# Tuning a minibinder against a PP-loop ATPase

The target was a putative ATPase of the PP-loop superfamily from Synergistales, possibly just one domain of it. The binder was a 69-residue helical miniprotein.

Target sequence: MICFYLVMRMVFLPEQIKHAVGEAVCAYSMIEDGDNVLVGLSGGKDSTLLLLALKHLQQVSPTKFSITALTVDPTGGNFDALELRDFCKSLDIPHIYYPYPIFEIIKLRNESSPCSFCANMRRGILSGIAHEKGFAKLALGHHLTDAIVTLMLNMFYSGRFHTLQPKTWQSRTQTWVIRPLIYLPEKEILSAASLVKIPLSSPKCPYGDNTKRKFMKELLNEITKEAPQGEYSALTALKRALWTTSH

Starting binder: YEDLIFALLPDLYAELSEEHKAKLDTPEFEAIFDEFMEDLEAADELGDDILQEEVYDKYKAKMKAFLFA

Modelled complex:
């Protein structure tokens, strides 16, 4: 009897993740009916959890949209993306593997800022493919902790009262960027990632991290020891002051 | 440089003729591109989308001034 093998694939996520993603997507009209959404799947915890969260939203939301995942391989073909491909296949999500030799270009050009160059090249490839292939939305895995750290950096290092936006138009690629995880502290993402046992398979970066951002993240961690709800208080402030909802 | 402009500044790339593209392999353009990458690094350390857009706009204008001259 062949009908006994029809298995409905259900996404498991903690309720906190489901609620925060649903709330953010709704508040900023991140996803609209008929949208084709491209997800930047780097294989880290943020991007992989983002993919799961959007798949869950696709299954339960009245909004009809498609999901495609795109992995940029900065090694130019030396990253084995099979684990990410199989993960996408298990979710019934098309996966695009895009090898581009970013690390080799950094070396040949002797780039002084390899992490910045790499990040901008990957964003440009993602956004360019989103535009070329008619994706209305590019989804990225930035979260609340990222927004708080960015605000602190801008306030203290440039005197600007800015941070990441939940939804923003990127004119150079004519693409909407959305950040469905933007309400979630990093610790909630880490906890959820360990519970759902997602694959963590990403190319090893041979270059160092941003020291100012690392310092601010460590400072924020010290603040949250004293004020355990501090990131949620900051979320309330961001919603009131910088993140205007769609009409 | 053609592939890099396509990836980083696709709106600029779309405006380039073959005569403009020939100028991409000049030391003068390389100097502009290196300055662009330095300023972009500074903006990326802060992670501010608006500041990053300002850098892109500034250097798109500089690149146009050189390429279309």
């Amino acid at each position: 009897m062949i009908c006994f093998y029809l298995v409905m694939r259900m996404v498991f996520l903690p309720e906190q993740i489901k609620h925060a993603v649903g709330e953010a997507v709704c508040a900023y009209s991140m996803i609209e009916d008929g949208d084709n959404v491209l997800v930047g799947l780097s294989g880290g915890k943020d991007s992989t959890l983002l993919l799961l969260a959007l798949k869950h939203l696709q299954q339960v939301s009245p909004t009809k949209f498609s999901i495609t995942a795109l992995t940029v391989d900065p090694t130019g073909g030396n990253f084995d993306a099979l684990e990410l491909r199989d993960f996408c296949k298990s979710l019934d999500i098309p996966h695009i593997y895009y090898p581009y030799p970013i690390f080799e270009i950094i070396k040949l050009r002797n780039e002084s800022s390899p992490c910045s160059f790499c990040a901008n090249m990957r964003r440009g490839i993602l956004s360019g493919i989103a535009h070329e292939k008619g994706f209305a939305k590019l989804a990225l895995g930035h979260h609340l902790t990222d927004a708080i750290v960015t605000l602190m950096l801008n306030m203290f290092y440039s005197g600007r009262f800015h941070t990441l936006q939940p939804k923003t138009w990127q004119s150079r690629t004519q693409t909407w960027v959305i950040r469905p995880l933007i309400y979630l502290p990093e610790k909630e993402i880490l906890s959820a990632a360990s519970l759902v046992k997602i694959p963590l398979s990403s190319p090893k970066c041979p270059y160092g991290d941003n020291t100012k951002r690392k310092f601010m993240k460590e400072l924020l961690n010290e603040i949250t020891k004293e004020a355990p709800q501090g990131e949620y208080s900051a979320l309330t402030a961001l919603k009131r002051a910088l993140w205007t909802t769609s009409h | 440089y053609e592939d890099l402009i396509f990836a980083l500044l696709p709106d600029l790339y779309a405006e380039l003729s073959e005569e403009h593209k020939a100028k991409l392999d000049t030391p003068e353009f390389e100097a502009i591109f290196d300055e662009f990458m330095e300023d972009l690094e500074a903006a990326d350390e802060l992670g501010d989308d608006i500041l990053q857009e300002e850098v892109y706009d500034k250097y798109k204008a500089k690149m146009k001034a050189f390429l279309f001259a």

At the outset, the binder's first and fourth helices lay against a helical surface carrying target residues I105, F117, N120 and M121. Its fifth helix faced the target's positively charged loop residues R160, R172 and R179.

All structures and binding changes here were computed, not observed in an experiment.

## E to T at position 41

Binder E41 hydrogen-bonded to target S113 and rested against S116. On evaluation, the threonine design was predicted to bind about as strongly as the start, which stayed in place.

T41 only grazed those serines, while the binder gained contacts near its N-terminus with target Y100, I125 and G128. Gains and losses may have cancelled.

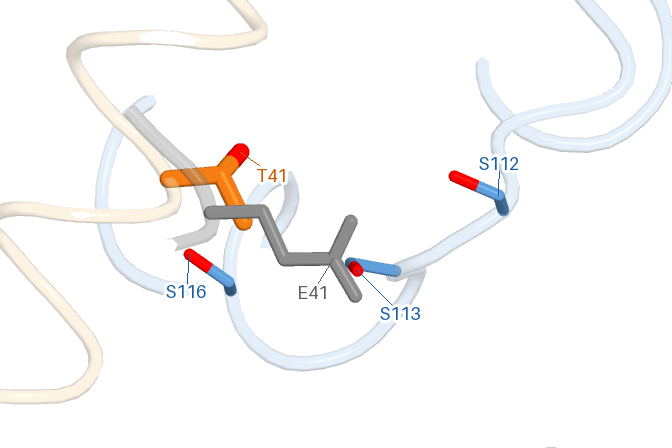
E to T at position 41, with the old side chain gray, the new one orange, and target S112, S113 and S116 blue. Here and below, any dashes link polar atoms that lie close in one sampled model; the text follows the consensus of the predictions, so the two can differ.

## I to Y at position 50

Binder I50 leaned on target H162. With tyrosine there, recognition of the target was expected to continue essentially unaltered, so isoleucine stayed.

Y50 found no steady partner, suggesting that the H162 contact contributed little.

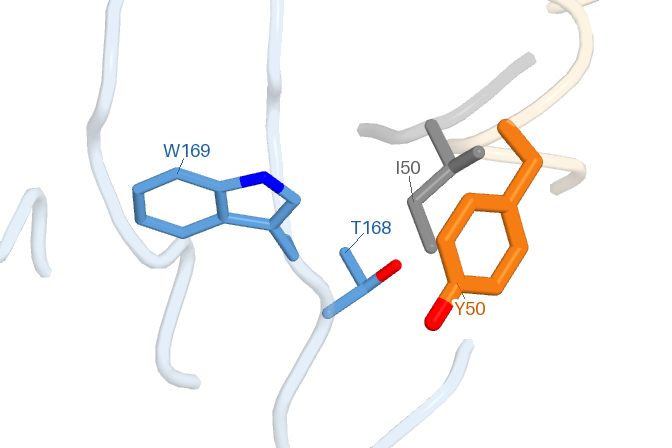
I to Y at position 50, with the old binder overlaid on the new pose, near target T168 and W169.

## L to F at position 46 and G to M at position 47

Binder L46 sat against target L153 and Y157, while G47 brushed target T150, L164 and R213. Honestly, the pair looked like a wash in the prediction, and neither was kept.

F46 held the same partners, and M47 settled against target H142, T150, L164 and R213. The loss of binder E54's salt bridge to target R160 may have offset this packing.

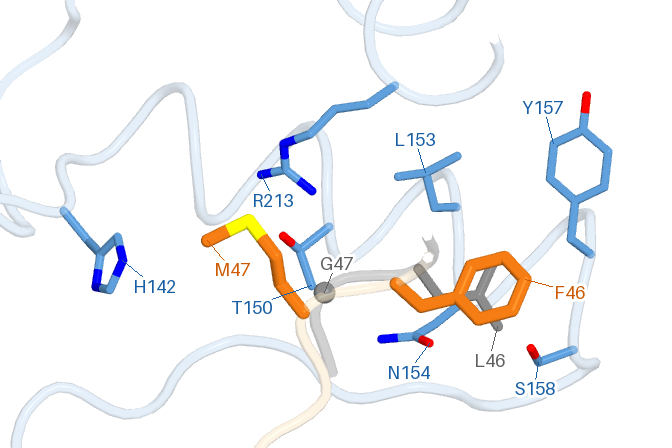
L to F at position 46 and G to M at position 47, among target H142, T150, L153, Y157 and R213.

## E to N at position 41

Binder E41, beside target S113 and S116, now became asparagine. With this change, the modelled complex was far more stable, making this the best design so far.

N41 hydrogen-bonded to target E111, N120 and the backbone of F117, and its own backbone bonded to target S116. A short, neutral amide can both donate and accept hydrogen bonds, which probably suited this polar niche better than glutamate's charge or threonine's shorter reach.

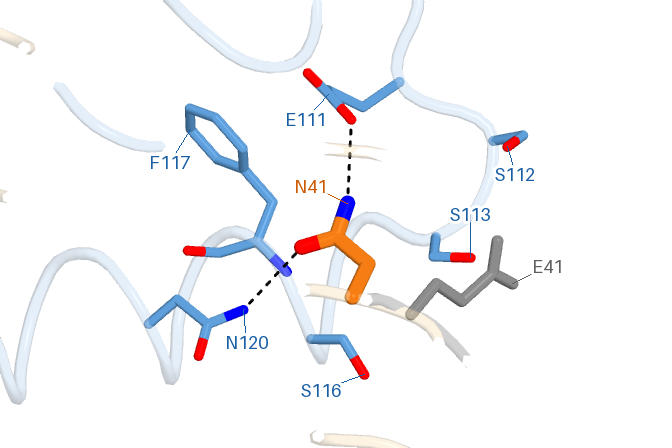
E to N at position 41, with target E111, S113, S116, F117 and N120.

## A to V at position 7

Binder A7, in the first helix, scarcely reached target M121, G124 and I125. Against the best design so far, valine's predicted binding came out better, and it was carried forward.

V7 nestled against those residues and target Y100. Its branched side chain likely filled a hydrophobic hollow that alanine had left open.

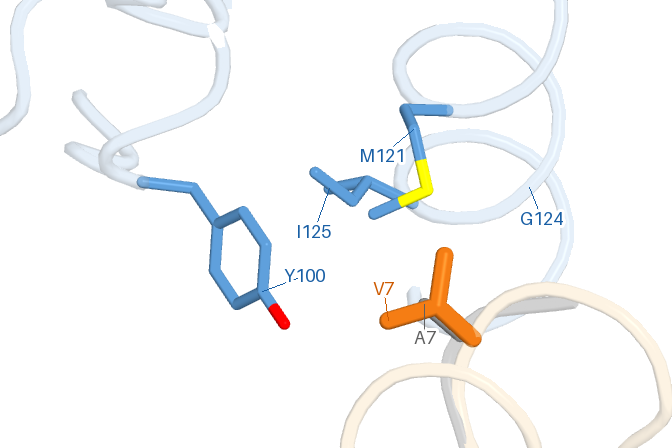
A to V at position 7, with target Y100, M121, G124 and I125.

## L to F at position 8

Next door, binder L8 lay against target N120 and M121. I'd call phenylalanine a loser for predicted binding, and leucine stayed.

F8 kept those partners and added a backbone hydrogen bond to target R172, but binder V7 lost target Y100. The ring may have nudged its neighbour out of place.

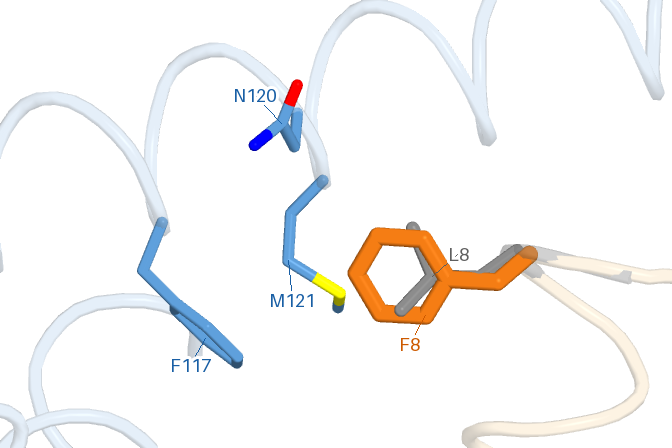
L to F at position 8, with target F117, N120 and M121.

## Y to W at position 56

Binder Y56, in the fifth helix, rested on target R172. When evaluated, the tryptophan design was predicted to bind far more weakly than the best design so far, and it was dropped.

W56 still touched R172, but binder V7 lost target M121 and G124, and binder L8 lost target N120. The larger ring plausibly unseated the first helix.

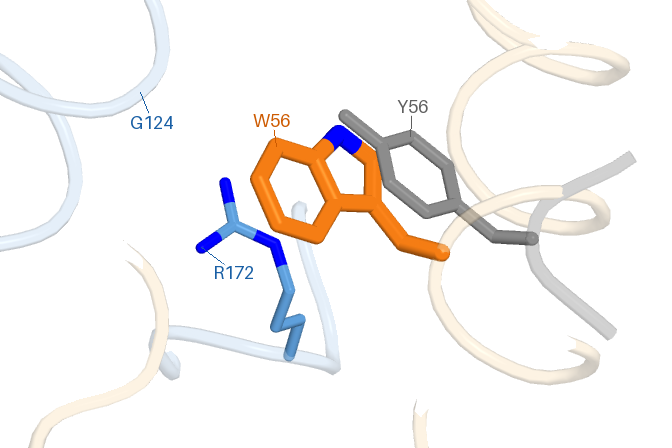
Y to W at position 56, with target G124 and R172.

## G to Y at position 47

Binder G47, in a loop, skimmed target T150, N154, L164 and R213. Were tyrosine to replace it, the prediction went, recognition would stay about the same. Glycine was retained.

Y47 pressed against target T150, L164 and R213. As in the design with methionine here, filling this space brought no apparent reward.

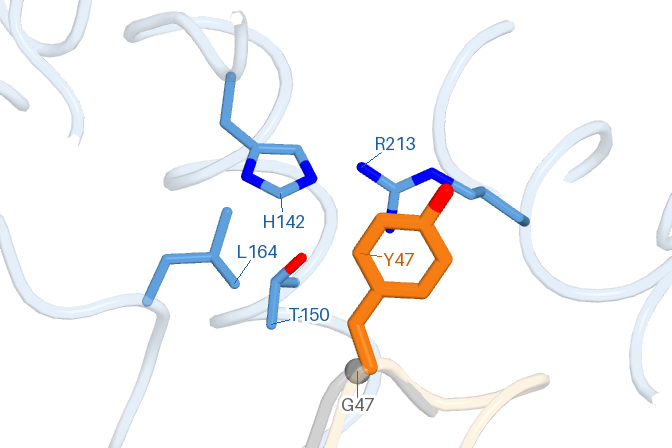
G to Y at position 47, with target H142, T150, L164 and R213.

## D to E at position 49

Binder D49, at the start of the fifth helix, formed a salt bridge with target R179. Frankly, glutamate looked like an improvement in computed binding, and it joined the best design so far.

E49 kept the bridge and reached target L164. Binder D44 and E45 also gained salt bridges to target R123 and K212, respectively. The longer side chain may have let neighbouring charges line up better.

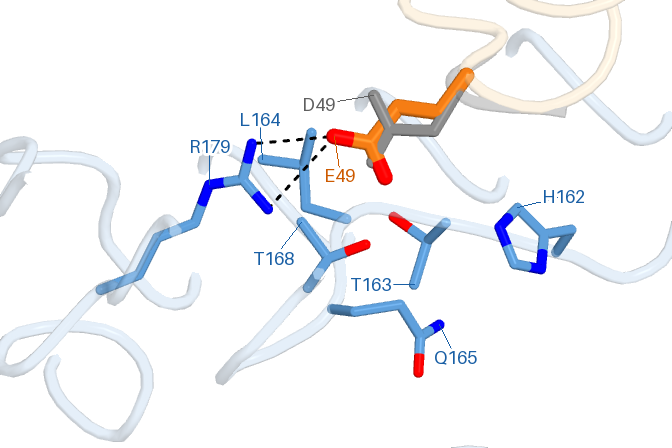
D to E at position 49, with target H162, L164, Q165 and R179.

## L to S at position 8 and L to F at position 46

Binder L8 touched target N120 and M121, and binder L46 touched target Y157. Given both changes, the complex was predicted to be less stable, so neither was adopted.

S8 hardly reached M121, and binder L4 lost that residue. F46 lay against target Y157 and K212. Lost hydrophobic packing around position 8 seemed the likelier cause, though this design alone could not separate the changes.

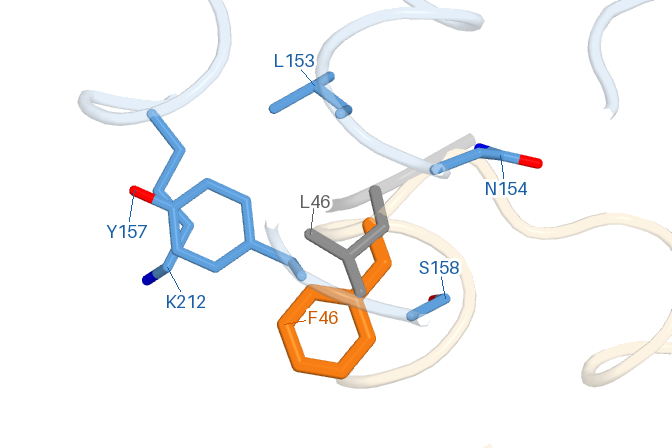
L to F at position 46, with target N154, Y157 and K212.

## D to Q at position 48

Binder loop residue D48 touched target N154, hydrogen-bonded to S158 and formed a salt bridge with R160. Compared with the best design so far, glutamine's predicted binding was far worse, and aspartate stayed.

Q48 hydrogen-bonded to target N154 and S158, but the R160 bridge vanished, as did those from binder D44 and E45. The negative charge probably anchored this whole stretch.

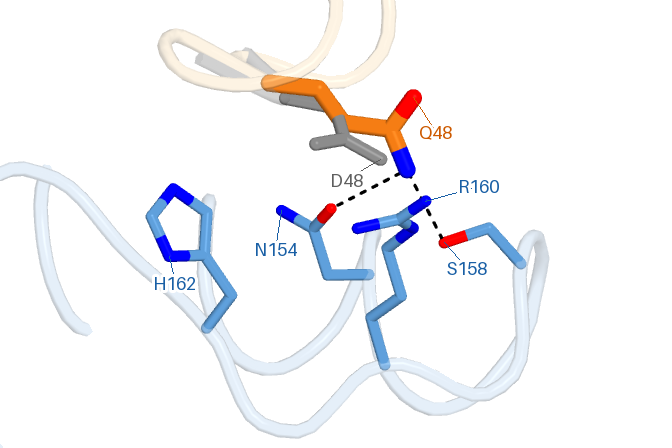
D to Q at position 48, with target N154, S158, R160 and H162.

## D to M at position 44

Binder D44, in the fourth helix, hydrogen-bonded to target S116 and paired with R123. I'd call methionine neutral for predicted binding, and it was not kept.

M44 lay along target S116, A119 and N120, perhaps making up in packing what it lost in polar bonds.

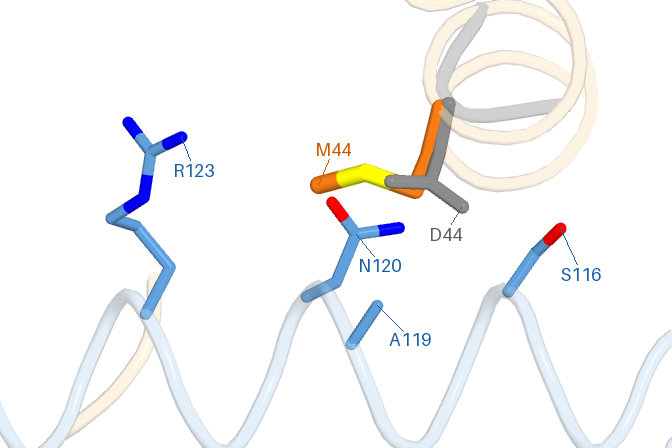
D to M at position 44, with target S116, A119, N120 and R123.

## E to D at position 53

Binder E53, in the fifth helix, made a salt bridge with target R172. Once evaluated, the aspartate design was expected to bind about as strongly as the best design so far, so glutamate remained.

D53 made the same bridge, suggesting that either length would serve.

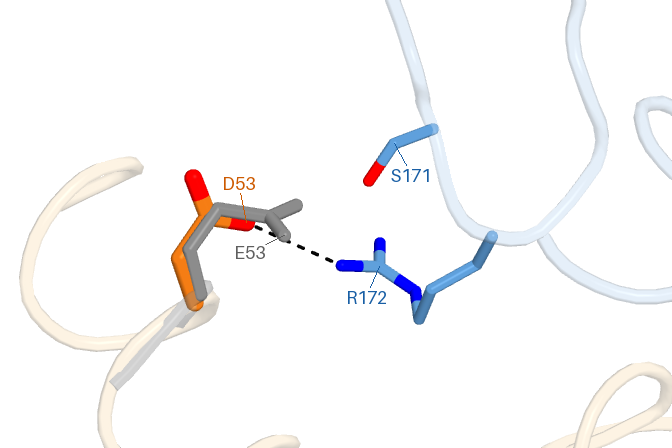
E to D at position 53, with target S171 and R172.

## Y to M at position 1 and Y to K at position 56

The binder's terminal Y1 grazed target R109, and its Y56 rested on target R172. With both replaced, recognition of the target was predicted to improve, and this became the best design so far.

M1 had no steady contact. K56 lay against R172 despite their like charges, while binder D11 and D57 gained salt bridges to that arginine. Those bridges may have outweighed the repulsion, but neither change was tested alone, so neither could take the credit.

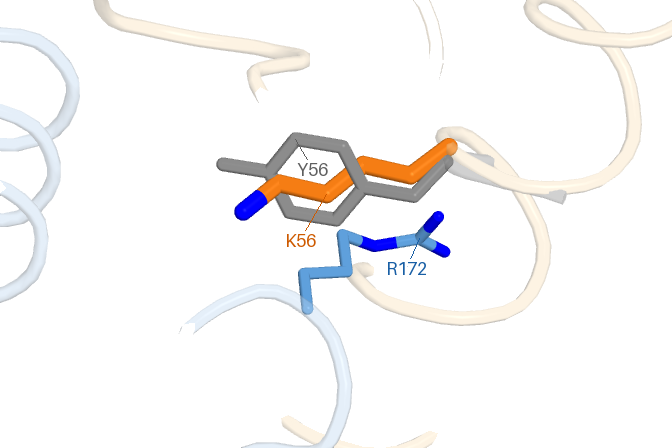
Y to K at position 56, with target R172.

## L to F at position 46

Binder L46, against target Y157, was now changed by itself. In truth, phenylalanine looked like a wash for predicted binding, and leucine stayed.

F46 touched target Y157 and K212 and made a backbone hydrogen bond to N154, while binder E45 lost its backbone bond to target N210. This apparently even trade pointed further to serine as the problem in the earlier pairing.

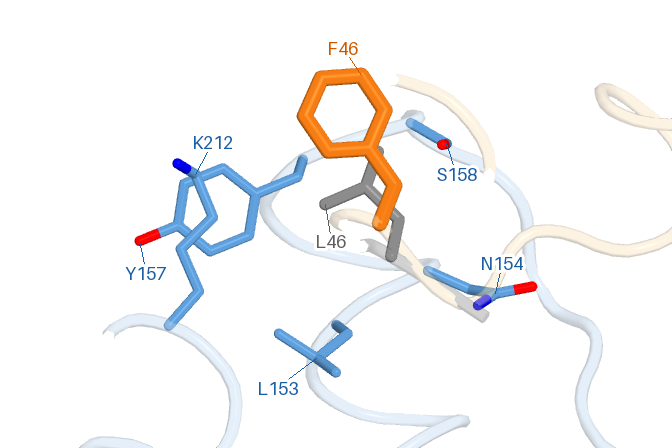
L to F at position 46, with target L153, N154, Y157 and K212.

## D to Q at position 44

Binder D44 still engaged target S116 and R123. Assuming glutamine took its place, the modelled complex was about as stable as before, so aspartate was retained.

Q44 kept the S116 hydrogen bond and touched target A119 and N120. Binder E49 took over the bridge to R123, which may have compensated for the missing charge.

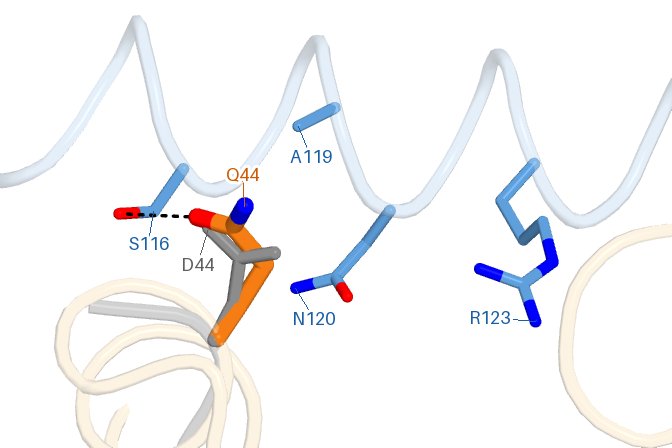
D to Q at position 44, with target S116, A119, N120 and R123.

## D to W at position 34 and E to W at position 45

In the fourth helix, binder D34 and E45 formed salt bridges with target R109 and K212, respectively. Set against the best design so far, the double tryptophan design was predicted to bind far worse and was discarded.

W34 lay on target R109 and F117, and W45 on target N210 and K212. The bridges were gone, and binder L4 and F33 lost target I105 and R109, respectively. Lost charge, added bulk or both may have been responsible, at either position.

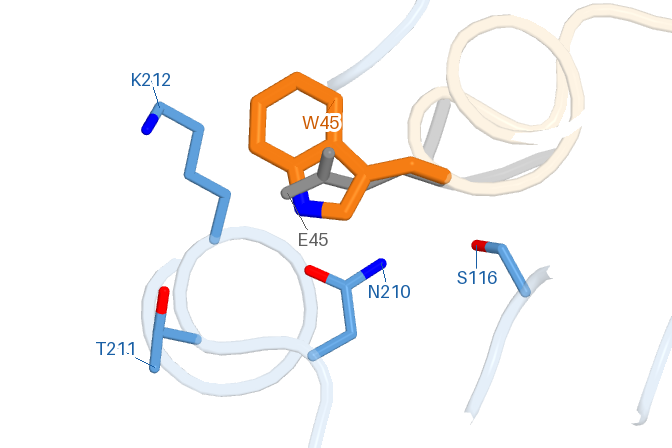
E to W at position 45, with target S116, N210, T211 and K212.

## The best design and what this target wants

The best design overall carried M1, V7, N41, E49 and K56. It was predicted to bind far better than the start, with a confidently modelled interface.

Final binder: MEDLIFVLLPDLYAELSEEHKAKLDTPEFEAIFDEFMEDLNAADELGDEILQEEVKDKYKAKMKAFLFA

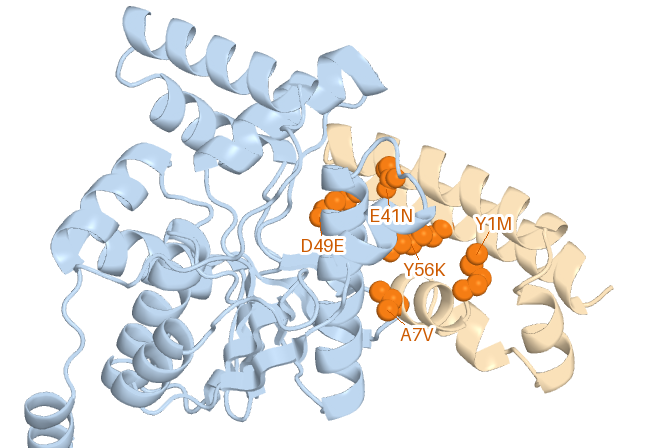
The final complex, with the target pale blue, the binder pale orange, and side chains that differ from the start as orange spheres.

The predictions favored moderately sized hydrophobic side chains at binder positions 4, 7 and 8, around target M121. At position 41 they strongly favored asparagine, whose compact amide hydrogen-bonded among target E111, F117 and N120. Facing the target's arginines they favored acids, especially aspartate at 48 for R160 and glutamate at 49 for R179, with binder D11, E53 and D57 surrounding target R172.

Binder positions 44, 46, 47, 50 and 53 tolerated the changes tried, and extra contacts there brought no predicted gain. The predictions argued against phenylalanine and probably serine at 8, tryptophan at 56, neutral glutamine at 48, and swapping the acids at 34 and 45 together for bulky rings.